Refining a nanobody against a Sphingomonas VOC domain-containing protein

Target: MAVQLSKPQIDVGMIATDIEHALRFYRDLLGFVEVGEVDLPGICHIRRLQCGETIFRIVVPAAVPDQRAHTGAYDAETGLRYLTLTVTNLAEIVASAQAAGYPVPFPPKELRPGVMSAQIADGQGVTVELMQIEPQP

Starting nanobody: QVQLQESGGGLVEAGGSLRLSCLGSGLGFSRMLMGWFRQAPGKEREFVASISASGSSTNYADSVKGRFTISRDNAKNTVYLQMSSLKPEDTAVYYCAGADISDYAVWGQGTQVTVSS

Modelled complex:
Amino acid sequence: MAVQLSKPQIDVGMIATDIEHALRFYRDLLGFVEVGEVDLPGICHIRRLQCGETIFRIVVPAAVPDQRAHTGAYDAETGLRYLTLTVTNLAEIVASAQAAGYPVPFPPKELRPGVMSAQIADGQGVTVELMQIEPQP
Amino acid sequence: QVQLQESGGGLVEAGGSLRLSCLGSGLGFSRMLMGWFRQAPGKEREFVASISASGSSTNYADSVKGRFTISRDNAKNTVYLQMSSLKPEDTAVYYCAGADISDYAVWGQGTQVTVSS
């Protein structure tokens, strides 16, 4: 039996080591909207961000994990390695990411007529694919 | 929702040892990040120690590092604080607290620890 969703989106959680570093990327660069916080100093700091209908939760445990995600190519390790955002301002987002010093593993390119793609990286192990799809006439 | 109940507080002489327990009731204890805080009269609540959900990672305030050990037994829904080399400055109400990855937090009621000189 398959899941029967009461909310039609997947929510996402990320374990991070530095809340301000993660917020600079997801809140300040990508414009995710902050909608909640749990702060227990010494235990954890959780910031809940919203992108469209999706909740993106950044969790920073104070008891620092021994393992860190590698920041290499999205396909260099197994697991969930990337997210995709379909946007209307792809070129502007990539330019802002470059100006802020984030990696751009795949610069803006037209994959086919009316379809632009790029990849940026959050510097913490996640690749963000950007897609921009022009309406067809 | 998990509820937390501390136990094991009491009066102890300086240099002594005491073990606090925090029993979680309800579902979901084993997935929570857990910790201990303390509050002396007239002071703000301060962090003491924390432990990851699996128990694999810990964190300590500088003032207790080397003297206190946090641990957990998820099969018993319990977090422990083993305190040794106790000082009068450790006198406080000790609170167990936890946070779930679904972004809620819970607090225990507290247990008094008094360290006499």

The site combines the target's strand residues V38–L40, I43, C44, I46, R48, R57, V59 and P61 with its loop residues P41, G42 and A62–D66. At the start, the nanobody's framework residues F37, F47 and W107 cover the L40–I43 stretch, CDR2 meets both loops, and D103 in CDR3 pairs with the two arginines.

Numbering is sequential along each chain, with no antibody scheme applied. Every structure and outcome here comes from computation, not measurement. Each round makes one or two swaps in the nanobody and compares the variant with the reference, the best design so far.

1. What do G35W in CDR1 and Y104R in CDR3 do together? Result: They are predicted to impair binding. The original residues only graze the target, G35 at I43 and Y104 at V38, and the variant cannot be placed reliably. Tryptophan may be too bulky, but either swap could be responsible.

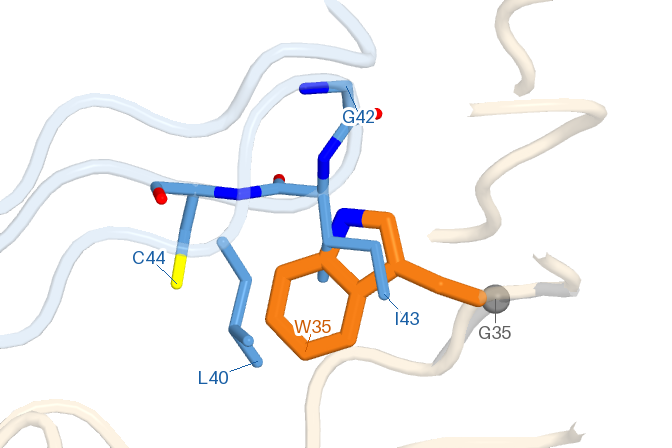
G35W overlaid on the earlier pose near target L40, G42, I43 and C44, with the old side chain gray, the new one orange and the target's residues blue. Only one of the repeated predictions is pictured each time, with dashes for its possible hydrogen bonds; the text counts only contacts that most of the models share.

2. How does S50N in CDR2 fare? Result: The swap is predicted to impair binding. Serine hydrogen-bonds to the backbone of target G42 and rests against I43. Asparagine is also polar but yields no dependable pose, suggesting that size matters here.

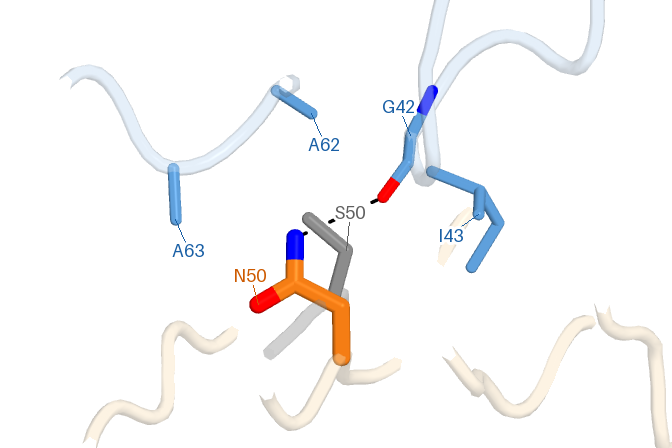
S50N with target G42, I43, A62 and A63.

3. What follows from N59Q in CDR2 with G98S in CDR3? Result: Impaired binding is predicted. N59 hydrogen-bonds to the target's G42 backbone and touches A62 and A63, while G98 skims L40. Both side chains grow and the pose becomes uncertain, but their effects cannot be separated.

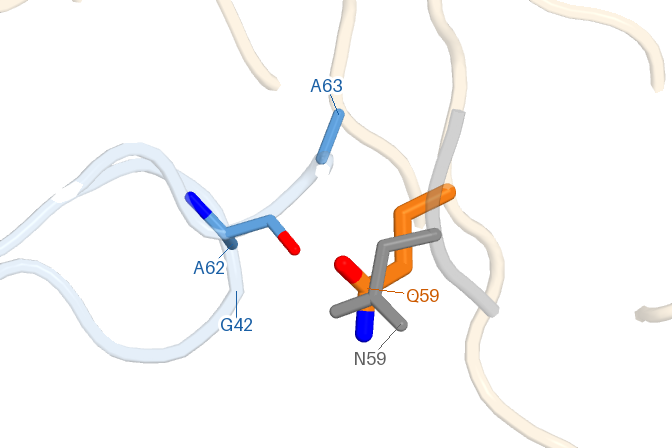
N59Q with target G42, A62 and A63.

4. What is the effect of L33R in CDR1? Result: It is predicted to impair binding. Leucine lies against target P61, a nonpolar contact that a long, charged side chain probably suits poorly. No convincing complex emerges.

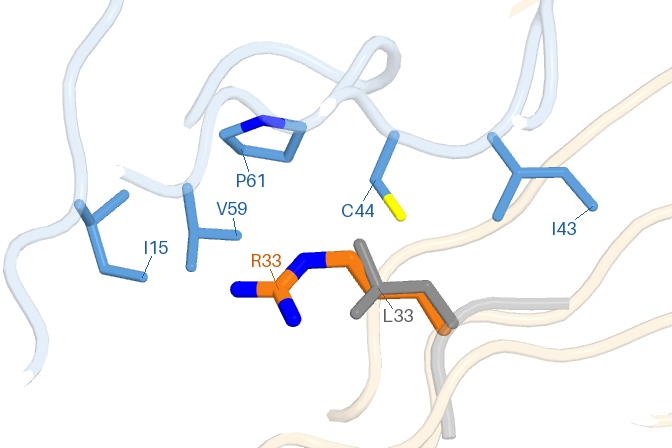
L33R with target I15, I43, C44, V59 and P61.

5. And L33T at the same position? Result: This too is predicted to impair binding, leaving the pose unresolved. Threonine is shorter and more polar than leucine. Together, the two rounds suggest that target P61 favors a nonpolar partner with leucine's reach.

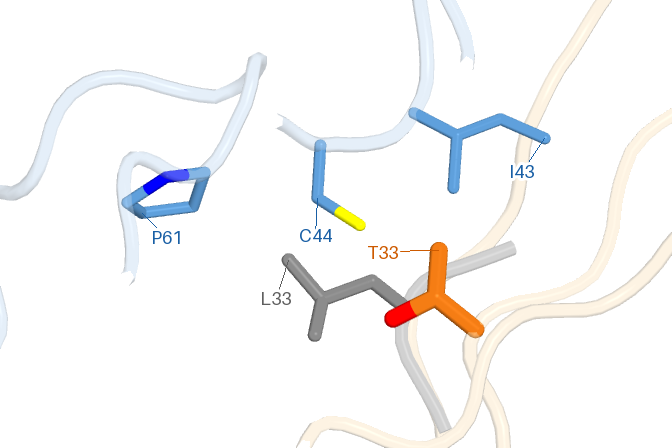
L33T with target I43, C44 and P61.

6. What happens with S57Y in CDR2 and A105I in CDR3? Result: The pair is predicted to improve binding and becomes the reference. Serine touched target A63 and hydrogen-bonded to the V64 backbone; tyrosine instead lies along A63, V64, P65 and D66, hydrogen-bonding to D66. I105 adds target V38 to alanine's contact with L40. Broader coverage seems to outweigh two losses elsewhere, L33's contact with P61 and N59's bond to G42, though neither swap can take the credit alone.

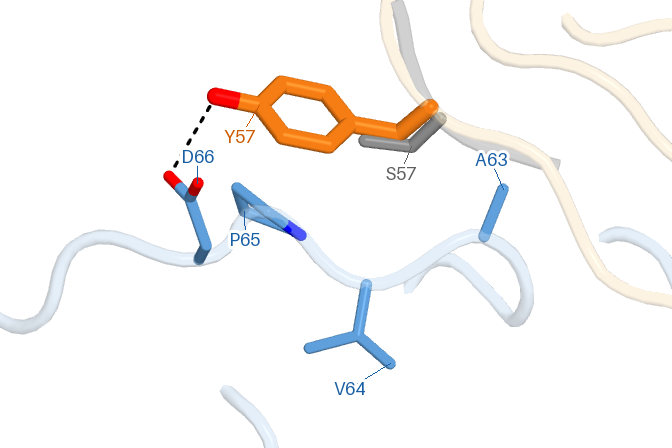
S57Y with target A63, V64, P65 and D66.

7. How does D103E in CDR3 compare? Result: It is predicted to improve binding and is carried forward. In the reference, aspartate forms a salt bridge with target R48 only. Glutamate bridges both R48 and R57 and lies against V38, I46 and R48, probably because its extra methylene extends the same charge further. Elsewhere, L33 regains target P61, while I105 loses L40.

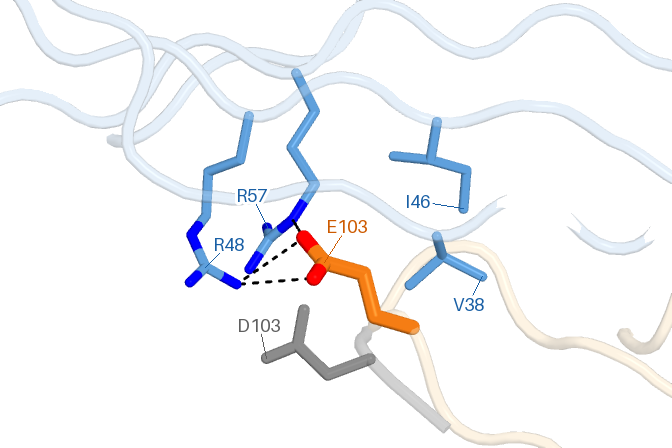
D103E with target V38, I46, R48 and R57.

8. What does S50I do in CDR2? Result: It is predicted to impair binding severely. Isoleucine might seem a natural partner for target I43, but it adds branched bulk and lacks serine's hydroxyl for bonding to G42. The model finds no trustworthy placement.

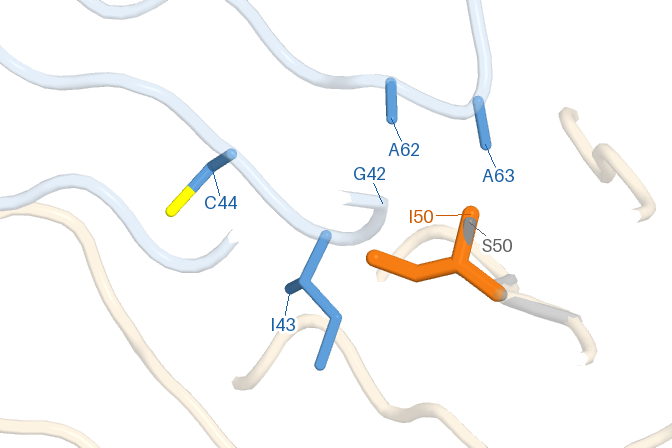
S50I overlaid on the earlier pose near target G42, I43, C44, A62 and A63.

9. What about G35M in CDR1 with A99L in CDR3? Result: Together they are predicted to impair binding sharply. G35 only brushes target I43, and A99 sits loosely by L40, I43 and C44. Enlarging both may overfill the space around I43, but without a reliable pose the cause stays open.

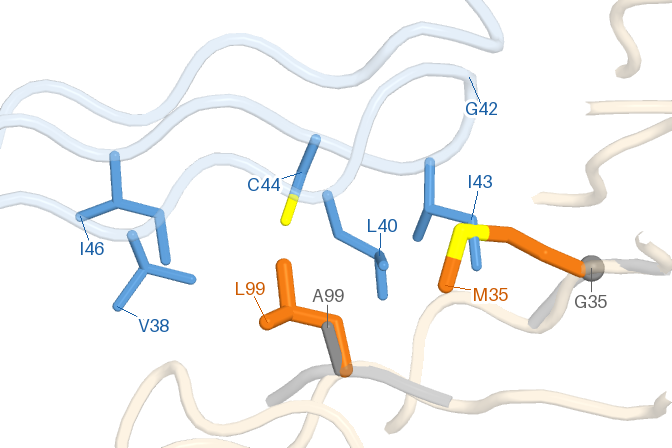
A99L and G35M overlaid on the earlier pose near target V38, L40, G42, I43, C44 and I46.

10. How do S50F and S52N in CDR2 fare together? Result: Greatly impaired binding is predicted, with no settled pose. S52 has only a marginal contact with target A63, whereas S50 supplies the bond to G42. That makes phenylalanine the likelier cause, although this pair cannot establish it.

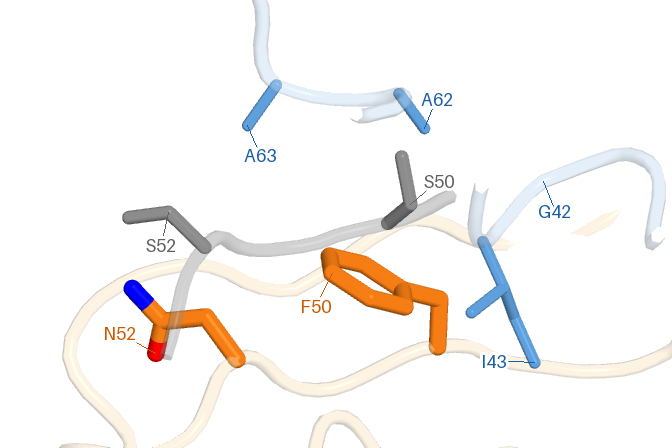
S50F and S52N with target G42, I43, A62 and A63.

11. What does G35E in CDR1 do alone? Result: It is predicted to impair binding heavily. Glutamate brings bulk and charge to a position beside nonpolar target I43, and no credible complex forms. Every variant with a side chain here loses ground, which suggests a shortage of room.

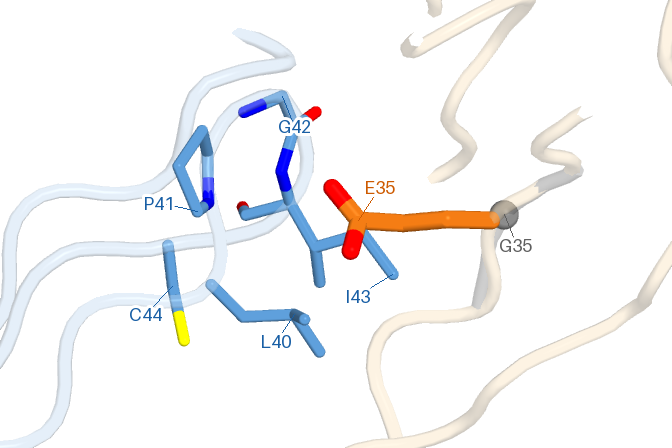
G35E overlaid on the earlier pose near target L40, P41, G42, I43 and C44.

12. What is the effect of Y57I in CDR2? Result: The swap is predicted to impair binding. Isoleucine keeps target A63, V64 and P65 but loses both the contact and the hydrogen bond with D66. This loop may prefer a residue that can hydrogen-bond to it, as tyrosine and the original serine do.

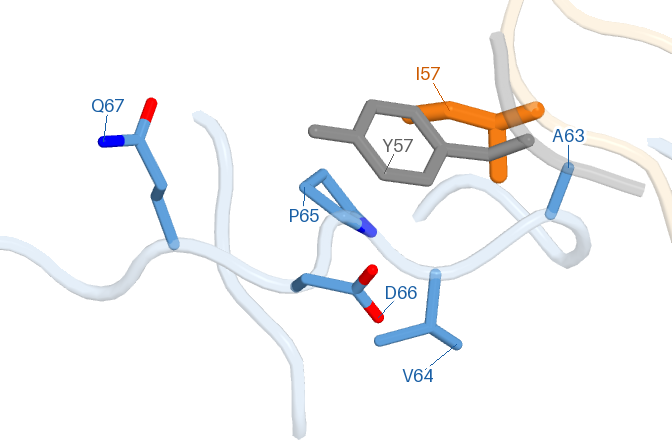
Y57I with target A63, V64, P65, D66 and Q67.

13. What follows from G98F in CDR3? Result: It is predicted to impair binding drastically, and the placement becomes unreliable. Glycine's faint contact with target L40 does not explain so large an effect. The ring might disturb the nanobody's own structure at the base of CDR3.

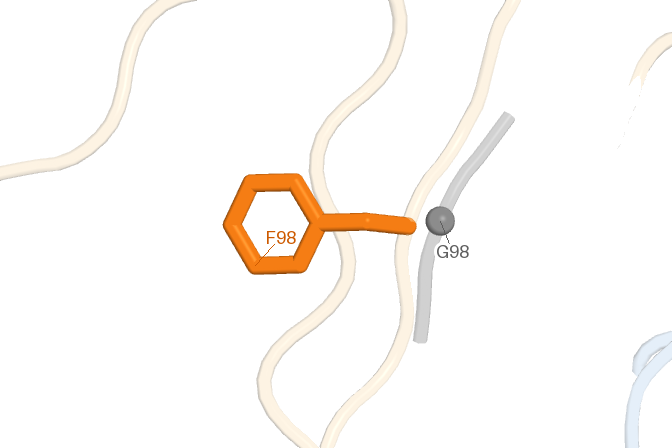
G98F, with no target residue close enough to be drawn.

14. How does S50F in CDR2 fare by itself? Result: Severely impaired binding is predicted, again without a dependable pose. Phenylalanine therefore suffices for a loss like that in round 10. Its ring cannot replace serine's bond to target G42 and probably crowds I43.

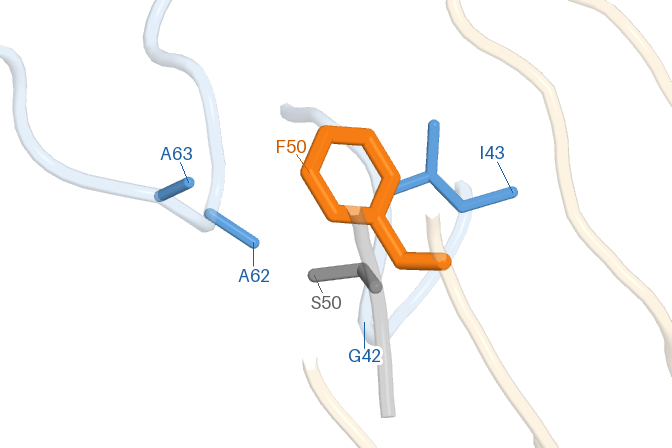
S50F with target G42, I43, A62 and A63.

15. What does A99I do in CDR3? Result: It is predicted to improve binding and joins the reference. Alanine only just reached target L40, I43 and C44; isoleucine nestles against these and against V38 and I46, apparently filling a hydrophobic gap. I105 also recovers its contact with L40. Position 99 thus accepts more bulk, so round 9's loss may stem from G35M or from leucine's different shape.

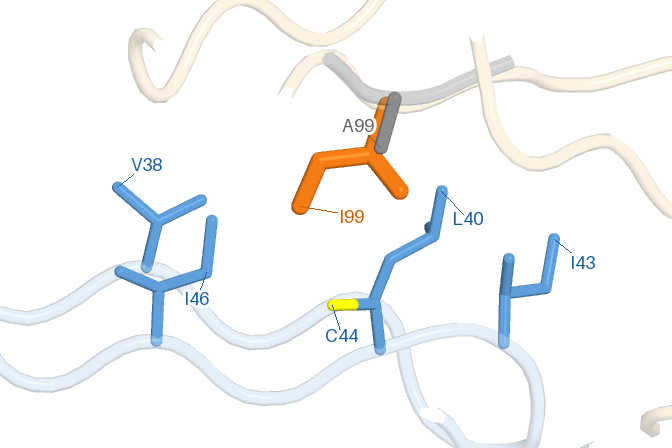
A99I with target V38, L40, I43, C44 and I46.

16. What happens with M32F in CDR1 and Y57S in CDR2? Result: Predicted binding is essentially unchanged, and the reference stays. Neither residue at position 32 keeps a lasting target contact. Tyrosine, by now without its D66 hydrogen bond, covers target A63–D66; serine keeps A63 and restores the bond to the V64 backbone. These may be comparable ways to hold the loop, although M32F could mask a difference.

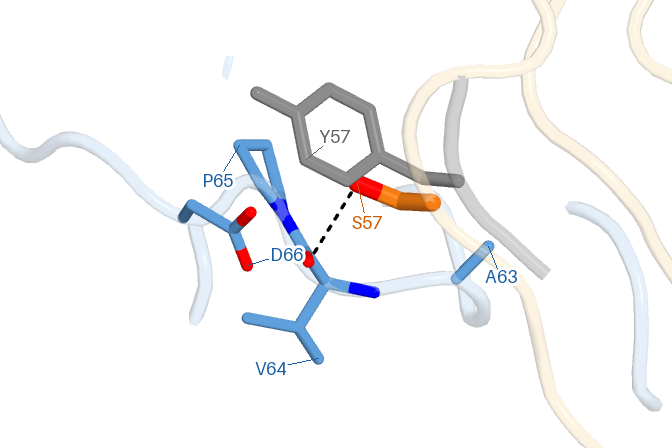
Y57S with target A63, V64, P65 and D66.

17. What do S50Q and N59H in CDR2 do together? Result: They are predicted to impair binding greatly. In the reference, S50 engages target G42 and I43, and N59 touches A62 and A63; the variant has no clear pose. The loss fits the other enlargements at position 50, but histidine may contribute.

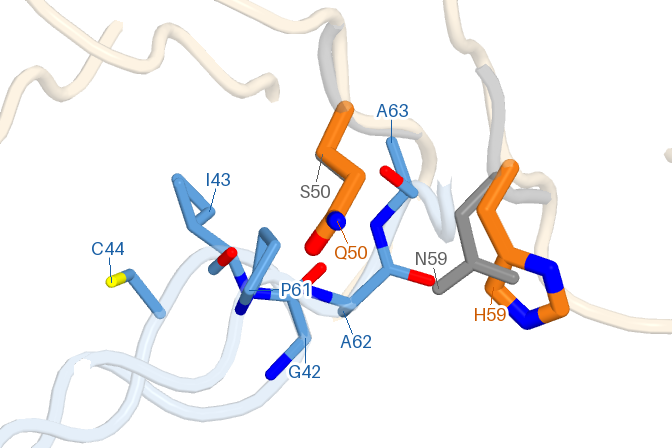
S50Q and N59H overlaid on the earlier pose near target G42, I43, C44, P61, A62 and A63.

The best design comes from round 15 and carries S57Y, A99I, D103E and A105I. It is predicted to bind far better than the starting nanobody, with moderate confidence in the modelled interface.

Final nanobody: QVQLQESGGGLVEAGGSLRLSCLGSGLGFSRMLMGWFRQAPGKEREFVASISASGSYTNYADSVKGRFTISRDNAKNTVYLQMSSLKPEDTAVYYCAGIDISEYIVWGQGTQVTVSS

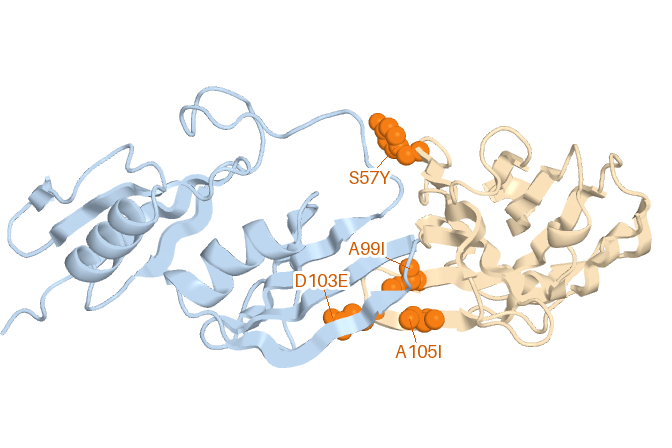
The whole final complex, with the target pale blue, the nanobody pale orange and the side chains that differ from the start as orange spheres.

What does this target want from a binder? The predictions favor nonpolar coverage of its V38, L40, I43, C44 and I46 patch, supplied by the nanobody's I99 and I105 alongside framework F37 and W107, with F47 against target G42. At the patch's edge, they favor an acid with the reach of E103 to pair with target R48 and R57.

They also favor keeping the nanobody's L33 against target C44 and P61, and a small hydroxyl side chain, S50, at the G42 backbone. Along the target's A62–D66 loop, N59 is retained and position 57 suits tyrosine, or possibly serine, better than isoleucine. The changes to avoid are larger residues at position 50, whether polar or nonpolar, charged or small polar residues at 33, and added side chains at G35 or G98. A loose contact can mean room to fill, as at position 99, but those two glycines appear best left alone.